# Substitutions in a minibinder against a THSD7B domain

The target is a TSP type-1 domain of mouse thrombospondin type-1 domain-containing protein 7B (THSD7B).

Target sequence: DCKLSDWSSWGSCSSSCGIGVRIRSKWLKEKPYSGGRPCPKLDLKNQVHEAVPCYSECDQYSWVVEHWSPCKINNELRSPRCGRGTQSRRIRCVSTADREGGAVNRSLCNQDDAPQETQACSLLCP

Starting binder sequence: SKRKMRRFLIFLAAQLIEELIKNPGEKAFRRAEKIGEKEARRRGLDEKGINRAFIRRFLRRFYRLNKPYIEIVVEYERKKRN

The predicted pose of the binder on its target:
């Protein structure tokens, strides 16, 4: 029968920040002889692989949020000043070492973890 | 919360890999997007702006950044399931 090694340990996450993939492998140890169970498809190094998603904490840069805007009522031309609406805020990517400094390039922060810039809101009608 | 969002993003990533094993190319992305949108609603994440556009951007970015790792396993899994 084809004989493969045990699975290796998992490799490190491909991403240093956010969602990535990590891989483990096993290798051909013995080829099958006549009548033995055949090997699965192997790569050029006689290996098989397994991958799973993984997560890495982003610790050099972080998102900061500004205050939400006032709730802006949908269909402002015809509605009273109450009911369902939308509010917005700005978000900035900053260095964790200098959170009060200016914004840095947004691509430096974890895009998978970006805060919402808009959300639904409502104002009570009298 | 951050934990709820992280778990959802891991679900999306895993879903894309599974769909790619079934059908390579754009069909896998569209299927994963549709499944992800439904799951976001089920988890209450749609109220937080997790819509189809967000899911599409995430899946495309995830694939682009991790393509070598993903394709190794997708190619192997397709042949194993033959």
């Amino acid at each position: 029968d084809c004989k493969l090694s045990d699975w290796s340990s998992w490799g490190s996450c491909s991403s240093s920040c956010g969602i990535g993939v990590r891989i483990r492998s096993k290798w051909l140890k013995e080829k099958p002889y006549s009548g033995g169970r055949p090997c699965p498809k192997l790569d050029l190094k006689n290996q098989v692989h397994e991958a799973v998603p993984c997560y890495s904490e982003c610790d050099q840069y972080s998102w900061v949020v500004e205050h939400w805007s006032p709730c802006k009522i949908n269909n402002e031309l015809r509605s009273p000043r109450c009911g369902r609406g939308t509010q917005s805020r700005r978000i900035r990517c900053v260095s964790t070492a200098d959170r009060e400094g200016g914004a840095v390039n947004r691509s430096l922060c974890n895009q998978d973890d970006a805060p919402q810039e808009t959300q639904a809101c409502s104002l009570l009608c009298p | 919360s951050k934990r709820k969002m992280r778990r959802f993003l891991i679900f999306l990533a895993a879903q894309l890999i599974e769909e790619l094993i079934k059908n390579p190319g754009e069909k896998a992305f569209r299927r994963a997007e549709k499944i992800g949108e439904k799951e976001a609603r089920r988890r209450g994440l749609d109220e937080k702006g997790i819509n189809r556009a967000f899911i599409r951007r995430f899946l495309r970015r995830f694939y682009r950044l991790n393509k070598p790792y993903i394709e190794i396993v997708v190619e192997y899994e397709r042949k194993k399931r033959n």

Every structure and outcome here is a computed prediction, not a laboratory measurement.

1. Problem: The binder's loop residue G49 only grazes target Q116. Does G to Q at position 49 tend to improve or spoil predicted binding? Solution: It seems to do neither, so the starting design remains the template, the best design so far. The glutamine finds no lasting partner, which may explain the tie.

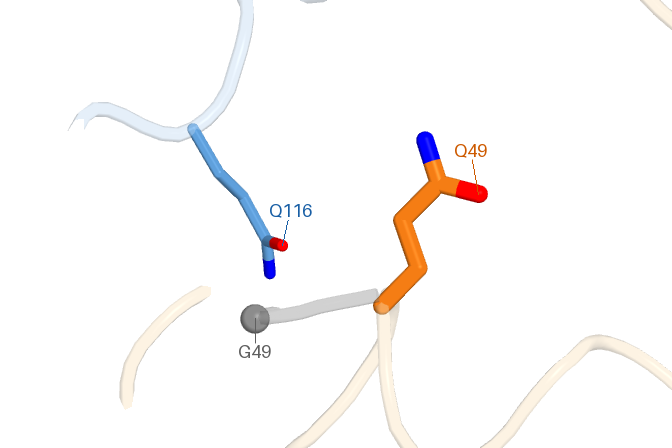
G to Q at position 49 beside target Q116, with the old side chain gray, the new one orange and the target's residues blue. Only one of the repeated predictions is pictured each time, with dashes for its possible hydrogen bonds; a bond that most other predictions lack is treated as absent in the text.

2. Problem: Y69, on the binder's third helix, rests against target S14, V21 and I23. Does Y to M at position 69 undermine what the template does well? Solution: No, it keeps pace in the prediction, and the template stays. Methionine covers the same residues plus target R22, suggesting that this patch needs nonpolar bulk more than a ring.

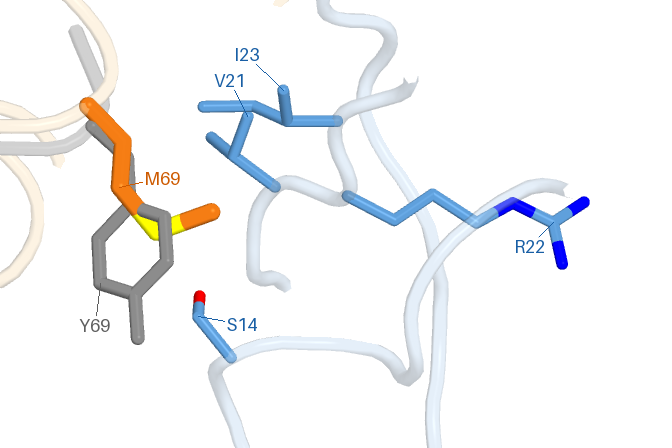
Y to M at position 69, with target S14, V21, R22 and I23.

3. Problem: Binder N66, on the third helix, hydrogen-bonds to target S14 and lies against G20 and V21. Were the binder to carry N to L at position 66, how would it fare? Solution: Likely worse than the template. The variant cannot be placed reliably on the target, perhaps because leucine, though similar in size, cannot make that hydrogen bond.

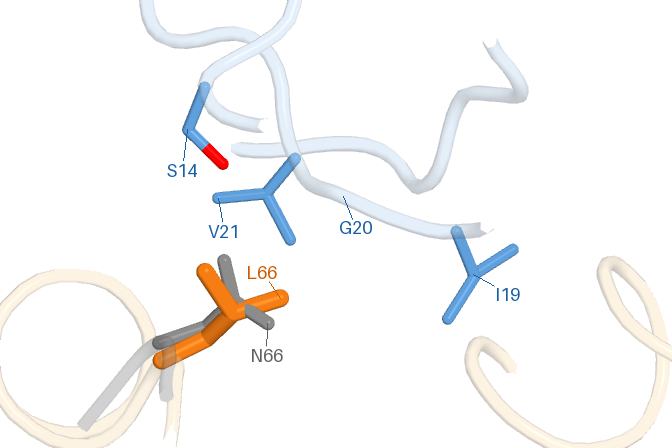
N to L at position 66, with target S14, I19, G20 and V21.

4. Problem: I17, on the binder's first helix, just brushes target P53. Does I to F at position 17 push predicted affinity up or down? Solution: Down. No dependable bound arrangement emerges, so it is only a guess that the ring is too bulky here.

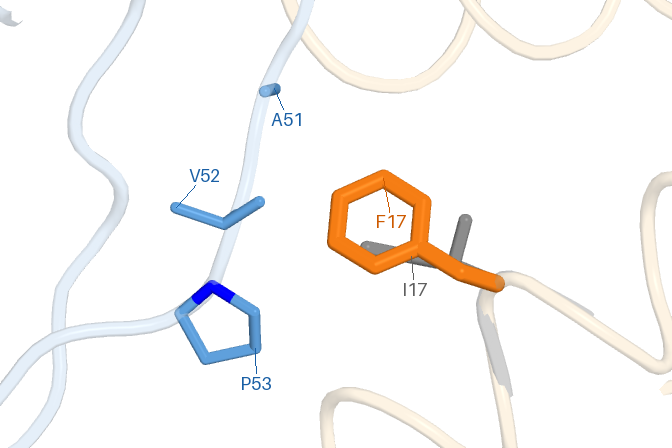
I to F at position 17 near target A51, V52 and P53, with the old binder laid onto the new pose.

5. Problem: Binder F54, on the third helix, makes glancing contact with target D112. Is F to H at position 54 expected to help or harm binding? Solution: Apparently neither, and the template is kept. Histidine skims target Q116 instead, so both rings probably contribute little.

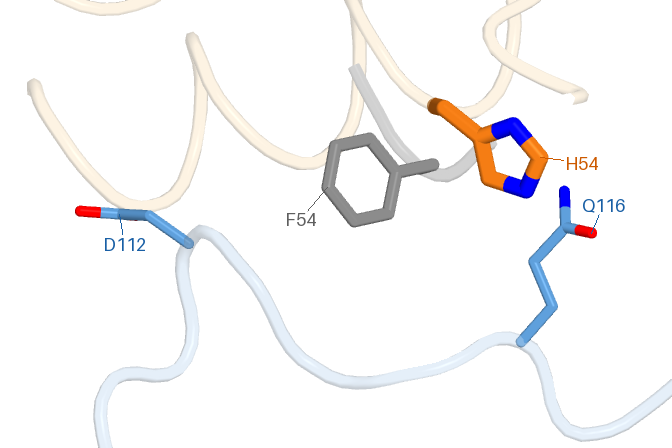
F to H at position 54, with target D112 and Q116.

6. Problem: Binder V73, on the third helix, sits against H49, E50 and A51 of a target strand. Does V to P at position 73 undercut the template? Solution: No, it is predicted to build on it, and this variant becomes the template. The binder shifts, with P73 meeting target D43 and I17 settling onto target P53. Proline tends to bend helices, so the gain may come from the repositioning.

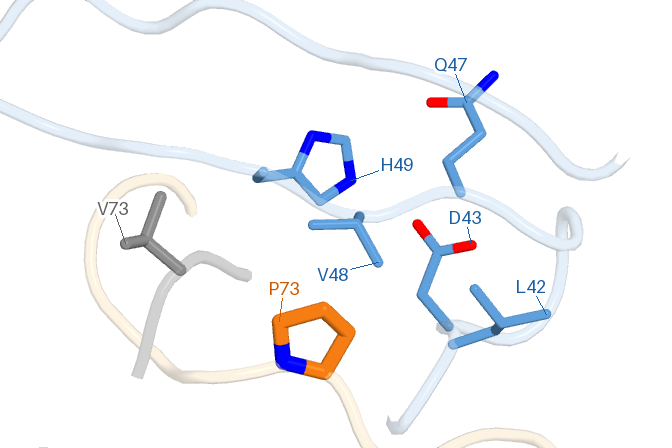
V to P at position 73 near target L42, D43, Q47, V48 and H49, with the old binder laid onto the new pose.

7. Problem: In this template, K79 on the third helix has no stable contact with the target. How would a binder with K to L at position 79 fare? Solution: Likely on par with the template, which stays. Leucine finds no partner either, presumably why the change matters little.

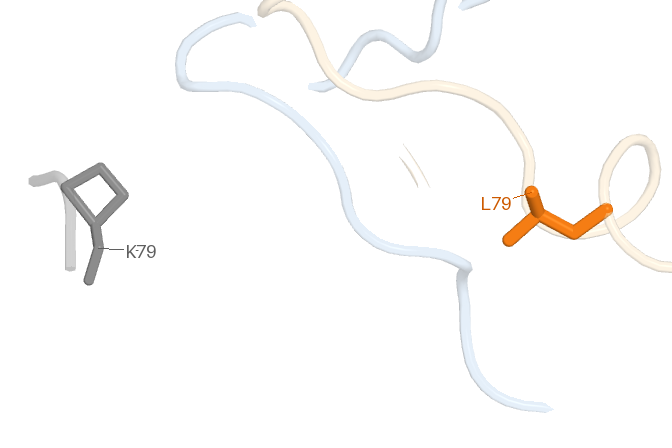
K to L at position 79, with the old binder laid onto the new pose and no target residue close enough to draw.

8. Problem: Binder N66 still hydrogen-bonds to target S14 and touches V21. Does N to G at position 66 raise or lower modelled affinity? Solution: It lowers it sharply, leaving no trustworthy placement on the target. Glycine removes the side chain and tends to loosen helices, and both effects may contribute.

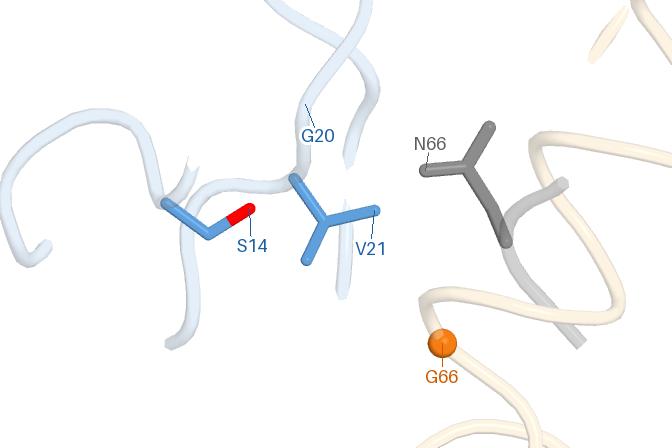
N to G at position 66, with target S14, G20 and V21.

9. Problem: On the binder's third helix, P73 touches target D43 while Y76 has no settled partner. Do P to V at position 73 and Y to S at position 76 together improve or spoil predicted binding? Solution: They improve it, and both enter the template. The binder shifts again: V73 regains target H49, E50 and A51, while S76 hydrogen-bonds to target D43 and touches H49. Binder K79 now reaches target L44, and binder K80 meets target K41 and L42. This step mixes two effects, but the variant differs from the starting design only by S76, so the small polar residue appears to suit this spot better than tyrosine.

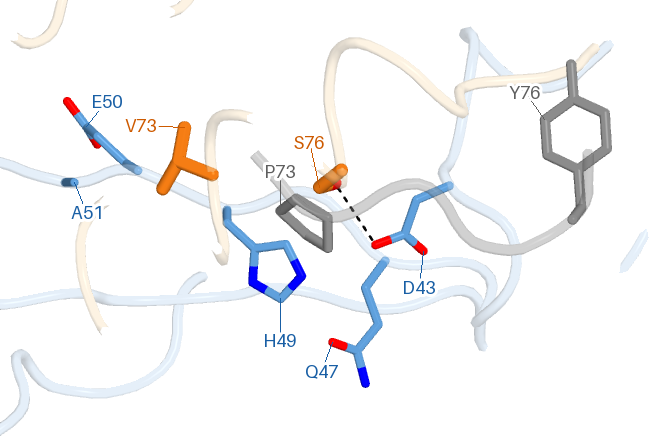
P to V at position 73 and Y to S at position 76 near target D43, Q47, H49, E50 and A51, with the old binder laid onto the new pose.

10. Problem: Binder I21, on the first helix, makes no consistent contact with the target. Does I to K at position 21 undermine the template? Solution: No, it is predicted to do slightly better, and it is carried forward. Lysine makes no lasting contact either, and binder V73 loses target E50, so the contacts do not explain the gain.

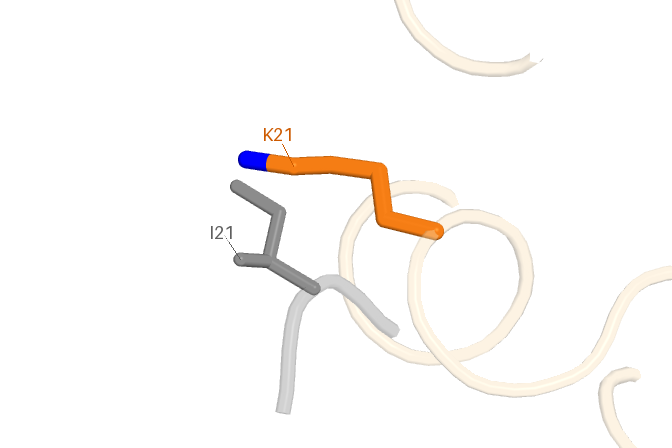
I to K at position 21, with no target residue close enough to draw.

11. Problem: N82, the binder's last residue, has no regular partner on the target. Were the binder to carry N to Q at position 82, how would it compare? Solution: Likely level with the template, which is retained. Glutamine grazes target K41 and binder R81 gains a hydrogen bond to target N46, but contacts at a chain end may be too loose to matter.

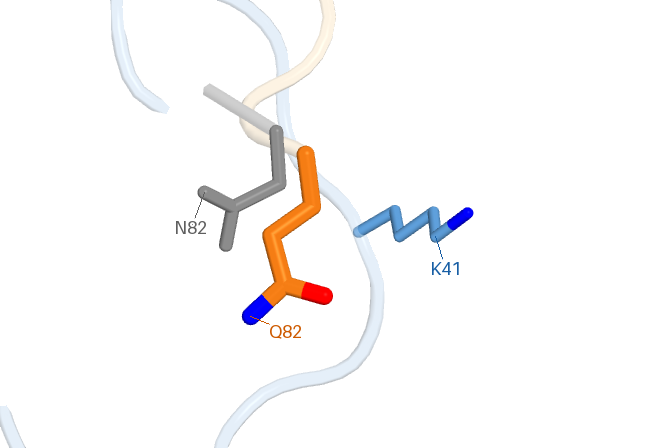
N to Q at position 82, with target K41.

12. Problem: Binder I17 now rests on target P53. Does I to L at position 17 move computed affinity up or down? Solution: Down, even though leucine touches both V52 and P53 of the target. The contacts offer no clear cause, but since phenylalanine also loses here, isoleucine's particular shape may matter.

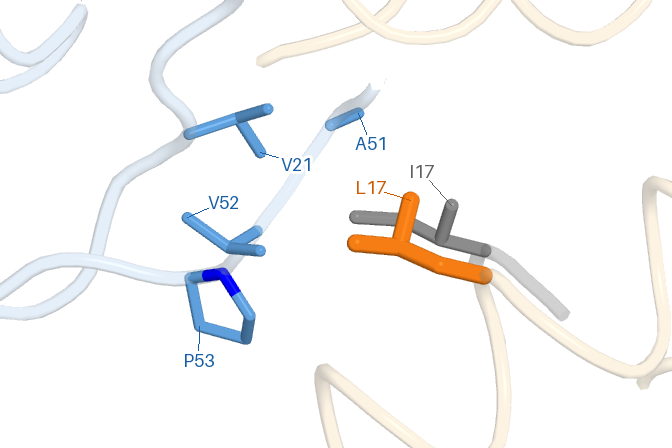
I to L at position 17, with target V21, A51, V52 and P53.

13. Problem: Binder K79 lies against target L44, and K80, in the binder's closing loop, against target K41 and L42. Do K to L at position 79 and K to L at position 80 help or harm predicted binding? Solution: They harm it slightly. The leucines keep those partners, but binder S76 loses its hydrogen bond to target D43, and binder R61 its salt bridge to target D112. These losses may be the cost, though neither substitution is tested alone on this template.

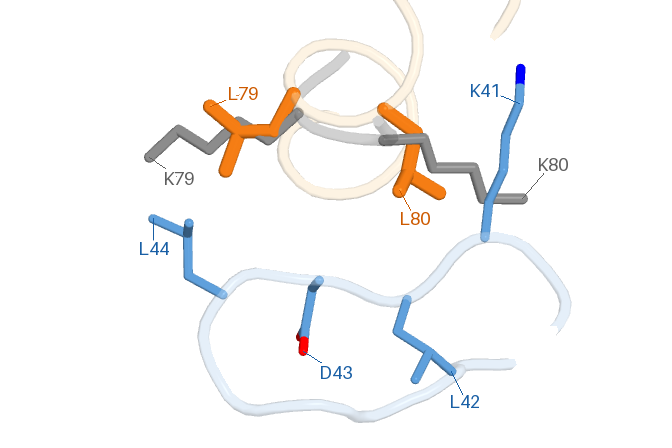
K to L at positions 79 and 80 near target K41, L42, D43 and L44, with the old binder laid onto the new pose.

14. Problem: Binder I10, on the first helix, leans on target P53. Does I to L at position 10 set the template back? Solution: No, it is predicted to keep pace, and the template is unchanged. Leucine reaches target I19 and C54 as well as P53, so either nonpolar shape seems to serve.

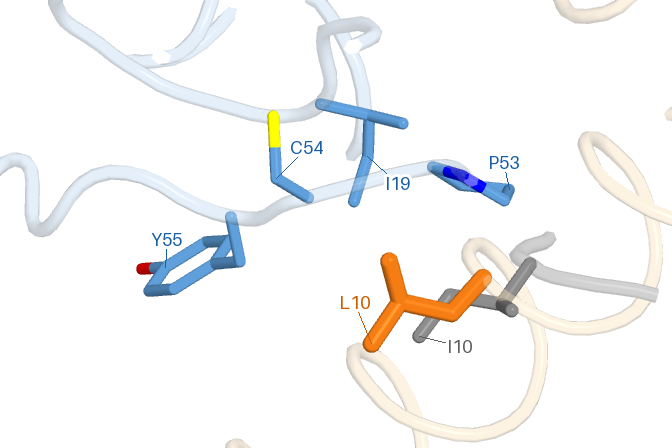
I to L at position 10, with target I19, P53, C54 and Y55.

15. Problem: Binder F62, on the third helix, covers I19, G20 and V21 of a target strand. How would the binder fare with F to W at position 62? Solution: Likely slightly worse than the template. Tryptophan hydrogen-bonds to the backbone of target I19 but gives up V21. Contacts elsewhere rearrange, and binder R6 loses its salt bridge to target E57, so the larger ring may nudge the interface out of its fit.

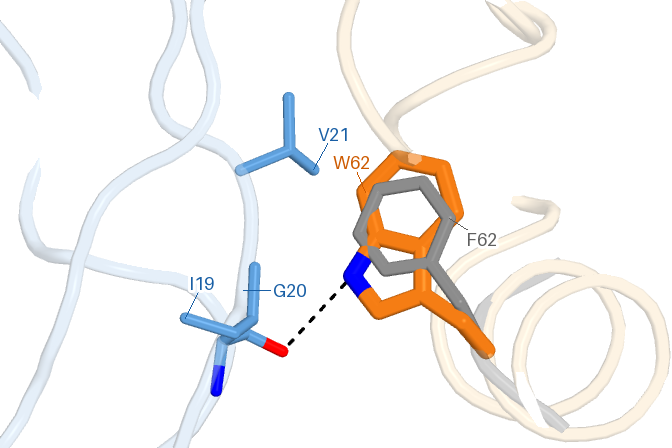
F to W at position 62 near target I19, G20 and V21, with the old binder laid onto the new pose.

The best design is variant 10, which differs from the start by I to K at position 21 and Y to S at position 76. It ranks far above the start in the predictions, and its interface is modelled with moderate confidence.

Final sequence: SKRKMRRFLIFLAAQLIEELKKNPGEKAFRRAEKIGEKEARRRGLDEKGINRAFIRRFLRRFYRLNKPYIEIVVESERKKRN

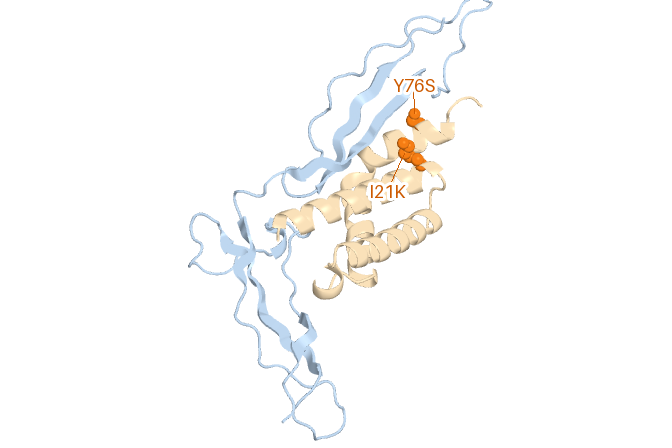
The final complex, with the target pale blue, the binder pale orange and the side chains that differ from the start as orange spheres.

The predictions favor a binder that covers the target's strands with nonpolar side chains from two helices. On the first, L9 meets target I19, while I10, A13, A14 and I17 gather around target P53. On the third, F58, F62, Y69, I72 and V73 spread over target I19, V21, I23, H49 and A51. Leucine is tolerated at position 10 and methionine at 69. Proline at 73 outranks valine alongside Y76, but is untested with S76.

At the target's loops, the predictions favor polar partners: asparagine at position 66 for target S14, and serine at 76 for target D43. Binder R6 and R61 add salt bridges to target E57 and D112, though neither is varied here. The substitutions to avoid, on the computed evidence, are leucine or glycine at 66, phenylalanine or leucine at 17 and, more mildly, tryptophan at 62 or leucines at both 79 and 80.